Biochemist: A helical methionine sits at the centre of this site on an RNase III domain-containing protein from Euryarchaeota. The binder is a nanobody, numbered sequentially rather than by an antibody scheme.

The target sequence is: MSLEKFGDSFINFVYSLAKSQILGEYDGVKVPNSCLAEALTLSKIESPRRSDKHKKGDFVEKIVAKSWIDGKITEEECVDIIKSAIMKYDLKERNEERKAIIEGFKDLLNEIKKRC

The starting nanobody is: EVQLVESGGRLVRTGGSLRLSCAASGYTVDDSVVGWFRQAPGKEREVVAAINLSNMFPWYADSVKGRFTISRDNAKNTVYLQMNSLKPEDTAVYYCARSRKAISGIGNPKLYDYWGQGTQVTVSS

The predicted pose of the binder on its target:
Amino acid sequence: MSLEKFGDSFINFVYSLAKSQILGEYDGVKVPNSCLAEALTLSKIESPRRSDKHKKGDFVEKIVAKSWIDGKITEEECVDIIKSAIMKYDLKERNEERKAIIEGFKDLLNEIKKRC
Amino acid sequence: EVQLVESGGRLVRTGGSLRLSCAASGYTVDDSVVGWFRQAPGKEREVVAAINLSNMFPWYADSVKGRFTISRDNAKNTVYLQMNSLKPEDTAVYYCARSRKAISGIGNPKLYDYWGQGTQVTVSS
Repeated sequence: MSLEKFGDSFINFVYSLAKSQILGEYDGVKVPNSCLAEALTLSKIESPRRSDKHKKGDFVEKIVAKSWIDGKITEEECVDIIKSAIMKYDLKERNEERKAIIEGFKDLLNEIKKRC
Repeated sequence: EVQLVESGGRLVRTGGSLRLSCAASGYTVDDSVVGWFRQAPGKEREVVAAINLSNMFPWYADSVKGRFTISRDNAKNTVYLQMNSLKPEDTAVYYCARSRKAISGIGNPKLYDYWGQGTQVTVSS
């Protein structure tokens, strides 16, 4: 329960910092739960079969939070992975940013899987 | 006015290495992005590597990851592309490009304000 809330805050921070560093301006971004769900589906992590998008997004929040708490990945590494994925997208265009978020968190989830 | 001059392109054998240089003259800003693009005959210009000069954070296309490295010299006026394990598919004219500011969408040539004239890289079998 509280792990999901921490994970939500952690994900929003990591994405917001990555985007801000690319654009040279600082802003806060709430990562849509649906983008996290799609990232999970595309990742190498086996997702719960037939779970709805809300549950999949919450699962991502838990996975990322747990991995950071356990010391398997640092926040700086998370930011760098996200930056590497999203730099190629026009982050000022809604459809492009959605693709960027999905790819960034897919890549992060794949790296977390690799470290487990 | 910024002028970019690429150098270092030549014929090399498959598996060989080559370092390209992009020298900048004129005023440049620290938060610029430098992109290396390539264009093979009959193909569109594609980005292969880029770097934000304010934090030296690099980006590489999947086709060159682990083989190409982008860097900058100590005088901060030349950006390099080290190309290792070259393949015939890397044959192209290589261009360096530079933005006036930090950008996203680094593969979009329209976002780069200055371009070099290109240097030919040919990788033989």

How do they meet?

Structural biologist: That methionine is the target's M87. The nanobody's CDR2 rests F57 and W59 against its helix, while CDR3 hydrogen-bonds to the backbone of M87 and the following loop. Every structure and outcome here comes from computation, with no experimental measurement behind it.

Biochemist: Let's compare each candidate with the best so far, the parent sequence. What does L111K in CDR3 do?

Structural biologist: L111 has no consistent target contact. With lysine, predicted affinity increases, and the mutation is kept. K111 forms a salt bridge with the target's D90, which probably explains the gain.

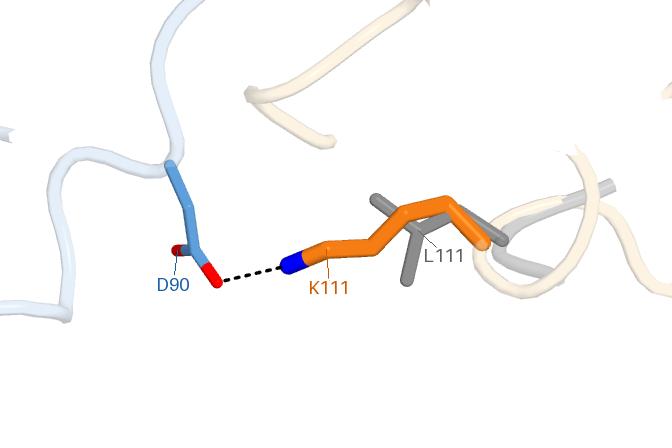
L111K is shown with target D90, with the old side chain gray, the new one orange and the target blue. Here and below, any dashes link polar atoms that lie close in one sampled model; the text follows the consensus of the predictions, so the two can differ.

Biochemist: And G107T, also in CDR3?

Structural biologist: The glycine makes no lasting contact. This candidate is a better predicted binder and becomes the parent sequence. T107 lies against the target's K88, and replacing a flexible glycine may also steady the loop.

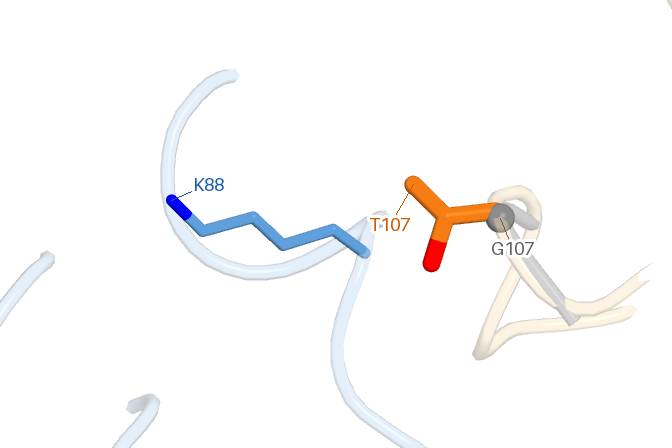
G107T is shown with target K88.

Biochemist: What about A102I with G105V in that loop?

Structural biologist: A102 touches the target's L23, and G105 makes backbone hydrogen bonds with M87 and Y89. The pair brings a large predicted loss, and no reliable binding arrangement emerges. Valine may crowd the closely paired backbones, but neither mutation is tested alone.

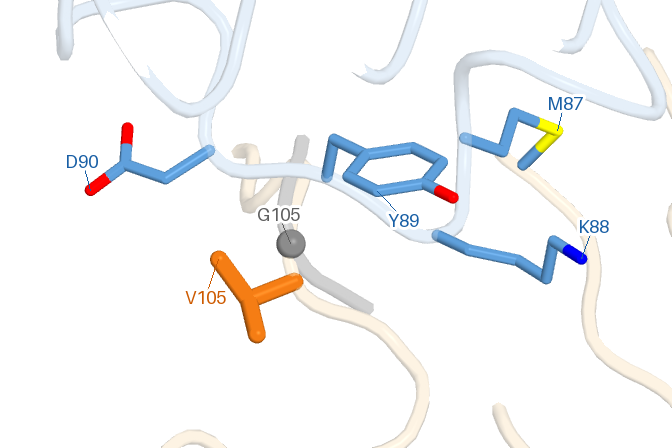
G105V is shown with target M87, K88, Y89 and D90.

Biochemist: How does F57L in CDR2 fare?

Structural biologist: F57 lies across D80, K83 and M87 on the target helix. Predicted affinity falls steeply. Leucine keeps K83 and M87 but loses D80, suggesting that the broad ring covers this surface in a way a smaller hydrophobic group cannot.

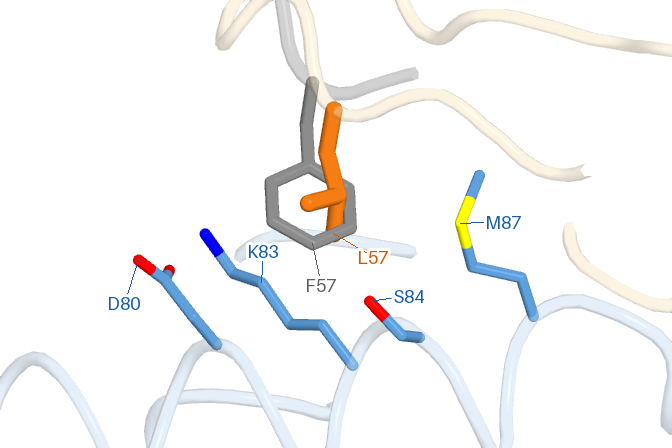
F57L is shown with target D80, K83, S84 and M87.

Biochemist: What happens with S104A in CDR3?

Structural biologist: S104 hydrogen-bonds to the backbone of the target's Y89 and L91 and nestles against L91. Predicted affinity decreases. Alanine still touches L91, so the likely cost is the missing hydroxyl and its hydrogen bonds.

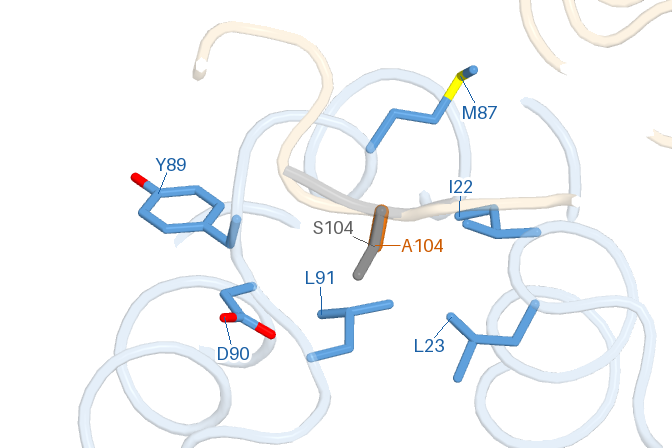
S104A is shown with target residues including Y89, D90 and L91.

Biochemist: And N52V in CDR2?

Structural biologist: N52 only grazes the target's Q21 and I22. The candidate is a poorer predicted binder. Valine brushes M87 instead, and such faint contacts do not clearly explain the loss.

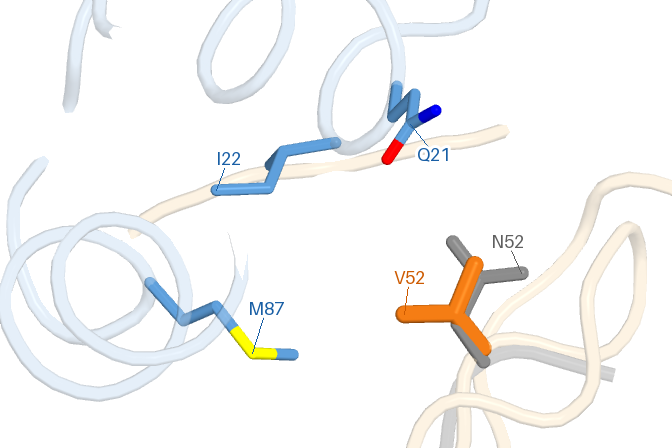
N52V is shown with target Q21, I22 and M87.

Biochemist: Suppose S104N and I106L come together in CDR3?

Structural biologist: S104 bonds to the target backbone at Y89 and L91, while I106 lies against M87 and shares a backbone hydrogen bond with it. Predicted affinity decreases sharply, and the nanobody cannot be placed with confidence. Either new shape might disturb a close fit, but their effects cannot be separated.

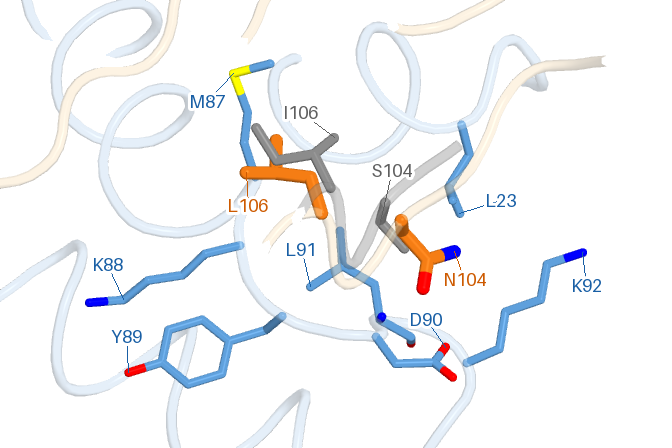
S104N and I106L are shown with target residues including M87, Y89 and L91.

Biochemist: What does M56S do in CDR2?

Structural biologist: M56 has no regular partner on the target. Predicted affinity is essentially unchanged, so the parent sequence stays. Serine finds no partner either, consistent with a position outside the interface.

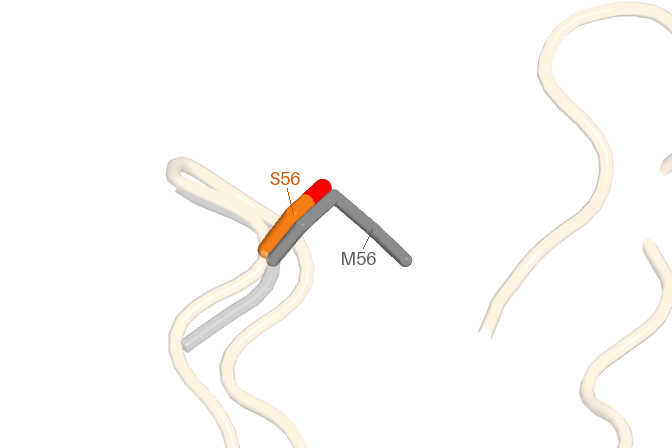
M56S is shown with no target residue near enough to draw.

Biochemist: What about I106A?

Structural biologist: Isoleucine meets the target's M87 through both packing and a backbone bond. The result is a large predicted loss. No dependable complex is modelled, perhaps because alanine lacks the bulk to hold this stretch of CDR3 in place.

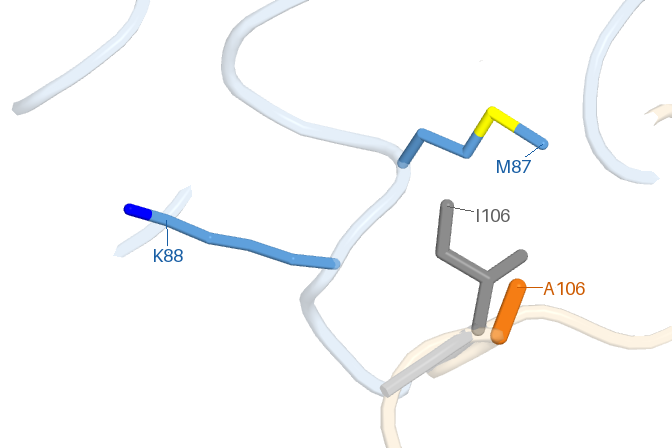
I106A is shown with target M87 and K88.

Biochemist: And I106F?

Structural biologist: This replaces the same isoleucine against M87, and gives a much poorer predicted binder. Its placement is again uncertain. Since smaller and larger hydrophobic residues both lose, the position probably depends on shape.

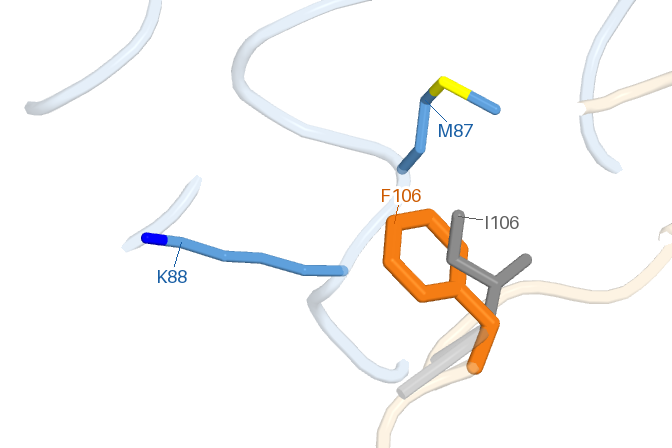
I106F is shown with target M87 and K88.

Biochemist: How do N52L and A102N fare together?

Structural biologist: N52 skims the target's Q21 and I22, and A102 rests on L23. Predicted affinity rises, and both mutations enter the parent sequence. L52 lightly touches Q21, I22 and now M87, while N102 stays against L23. The pair may fill this edge better, but the contacts change little and neither mutation can take sole credit.

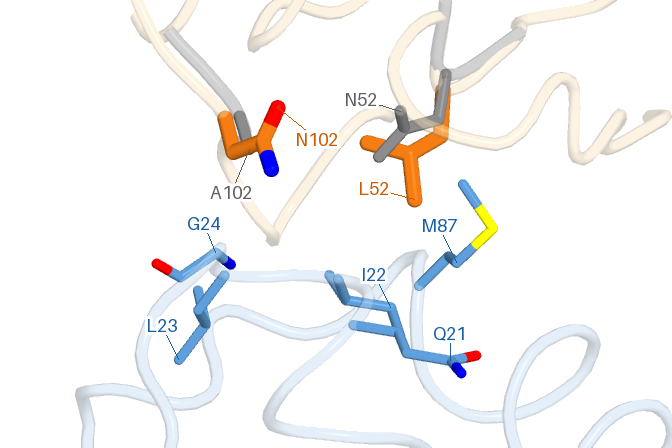
N52L and A102N are shown with target Q21, I22, L23, G24 and M87.

Biochemist: What happens with N55R in CDR2?

Structural biologist: N55 makes glancing contact with the target's Q21 and K83. Predicted affinity holds level, and the mutation is not kept. Arginine settles against Q21 but brings its positive charge near K83, so repulsion may cancel the added contact.

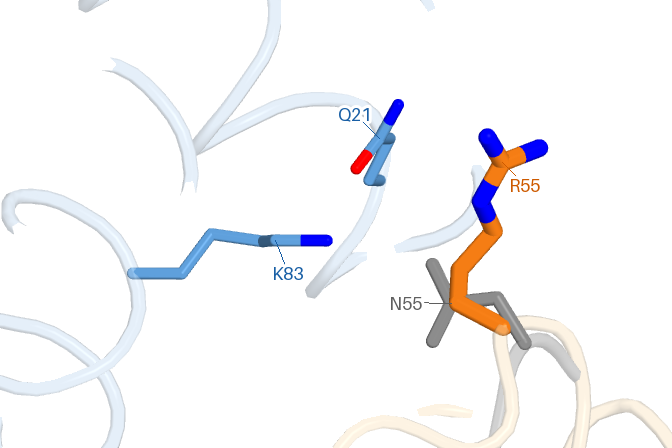
N55R is shown with target Q21 and K83.

Biochemist: And L52I?

Structural biologist: L52 just reaches the target's Q21, I22 and M87. This is a comparable predicted binder, so leucine stays. Isoleucine sits more firmly against I22 and M87, which suggests that closer packing here adds little.

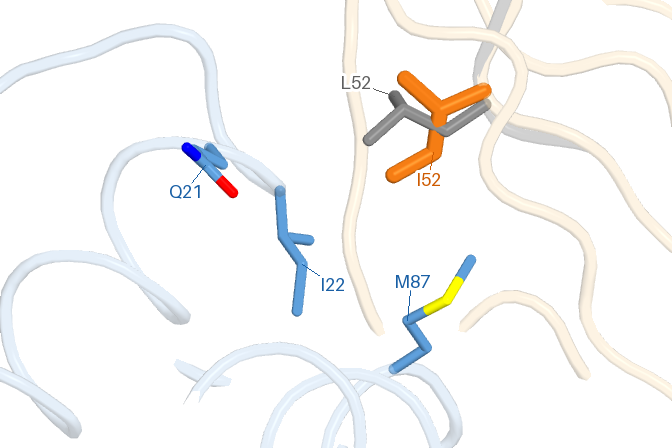
L52I is shown with target Q21, I22 and M87.

Biochemist: Back in CDR3, what does T107L do?

Structural biologist: T107 leans on the target's K88. There is no clear predicted gain or loss, and threonine remains. Leucine keeps that contact, so the hydroxyl appears dispensable.

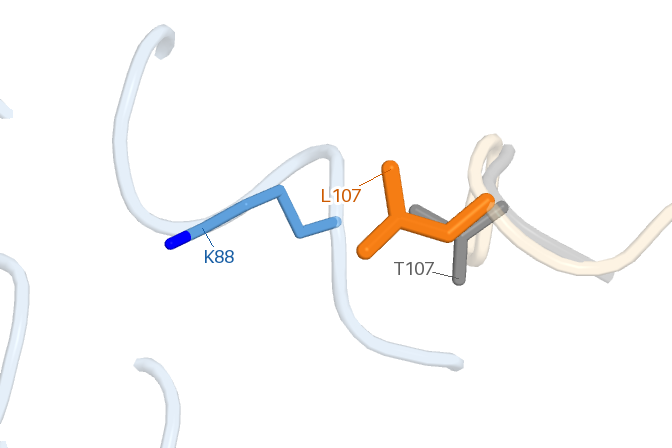
T107L is shown with target K88.

Biochemist: What about T107N?

Structural biologist: From the same threonine against K88, predicted affinity again hardly moves, and the parent sequence stands. Asparagine only brushes K88, so the earlier gain may owe more to replacing glycine than to that particular contact.

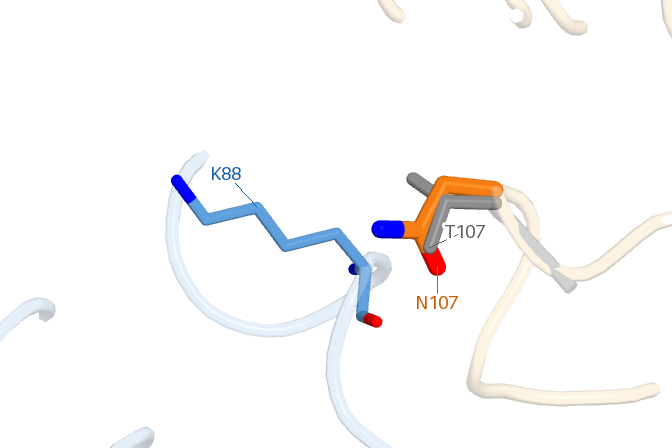
T107N is shown with target K88.

Biochemist: How does M56D combined with I106F fare?

Structural biologist: M56 has no stable contact, while I106 packs and bonds with the target's M87. Predicted affinity falls a long way. D56 stays unengaged, and F106 touches M87 without the backbone bond, although the binder's N102 gains a hydrogen bond to the target's I22 backbone. I106F is the likely cause, given its large loss alone.

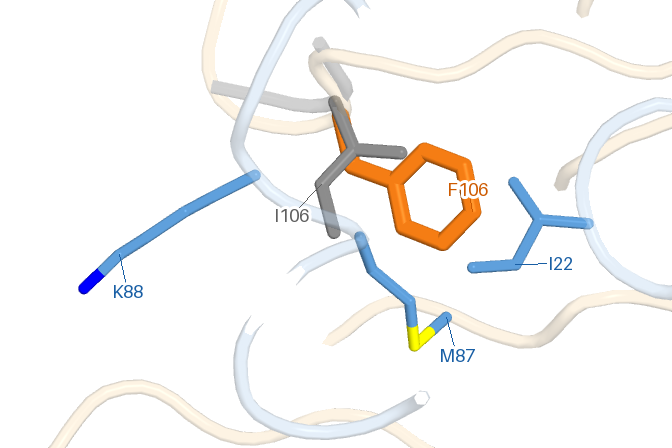
I106F is shown with target I22, M87 and K88.

Biochemist: And S104G?

Structural biologist: S104 touches the target's L91 and bonds to the backbone there and at Y89. This candidate is a far poorer predicted binder. Glycine only skims I22, L23, M87, Y89 and D90, and new packing of the binder's K111 against D90 does not compensate. Beyond the hydrogen bonds, it loses the L91 contact that alanine keeps and may loosen the loop, plausibly explaining the larger loss.

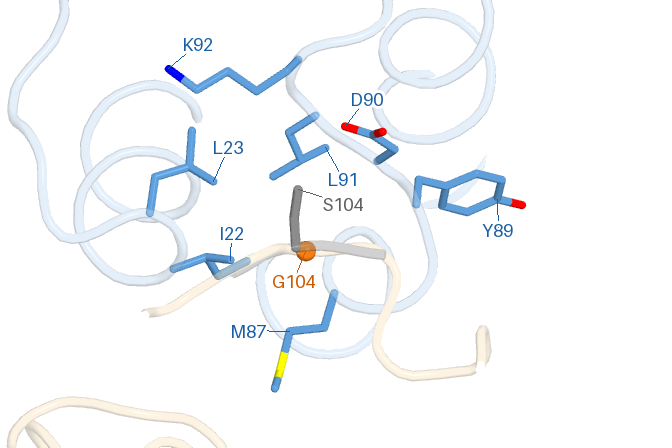
S104G is shown with target residues including M87, Y89, D90 and L91.

Biochemist: Which candidate ranks highest overall?

Structural biologist: The one carrying N52L, A102N, G107T and L111K. It is a far better predicted binder than the start, with a confidently modelled interface.

Its sequence is: EVQLVESGGRLVRTGGSLRLSCAASGYTVDDSVVGWFRQAPGKEREVVAAILLSNMFPWYADSVKGRFTISRDNAKNTVYLQMNSLKPEDTAVYYCARSRKNISGITNPKKYDYWGQGTQVTVSS

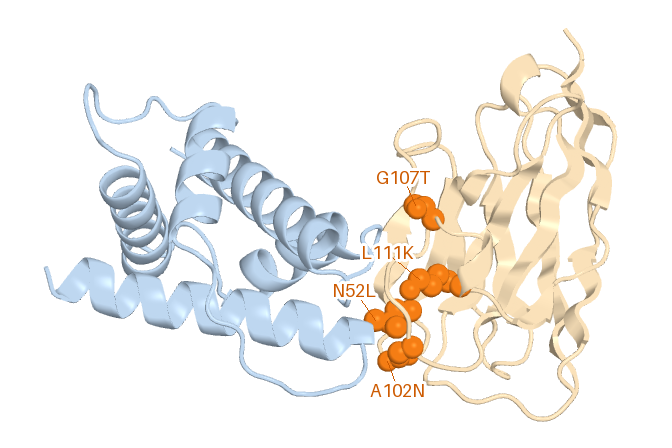
The final complex is shown with the target pale blue, the binder pale orange and side chains that differ from the start as orange spheres.

Biochemist: So what does this target want from a binder?

Structural biologist: The predictions favor a CDR3 that follows the target backbone from M87 to L91, with a serine hydroxyl at binder position 104, isoleucine at 106 and probably glycine at 105. In CDR2, they favor aromatic F57 across the M87 helix. W59 also touches M87 and bonds to the S84 backbone, though no candidate varies it.

Around that core, they favor lysine at 111 opposite the target's D90, and threonine, leucine or asparagine over glycine at 107. Leucine or isoleucine at 52 suits the edge near the target's I22 when paired with N102, while positions 55 and 56 show some tolerance. The changes to avoid are valine at 52, trading the ring at 57 for leucine, removing the hydroxyl at 104, and shrinking or enlarging the isoleucine at 106.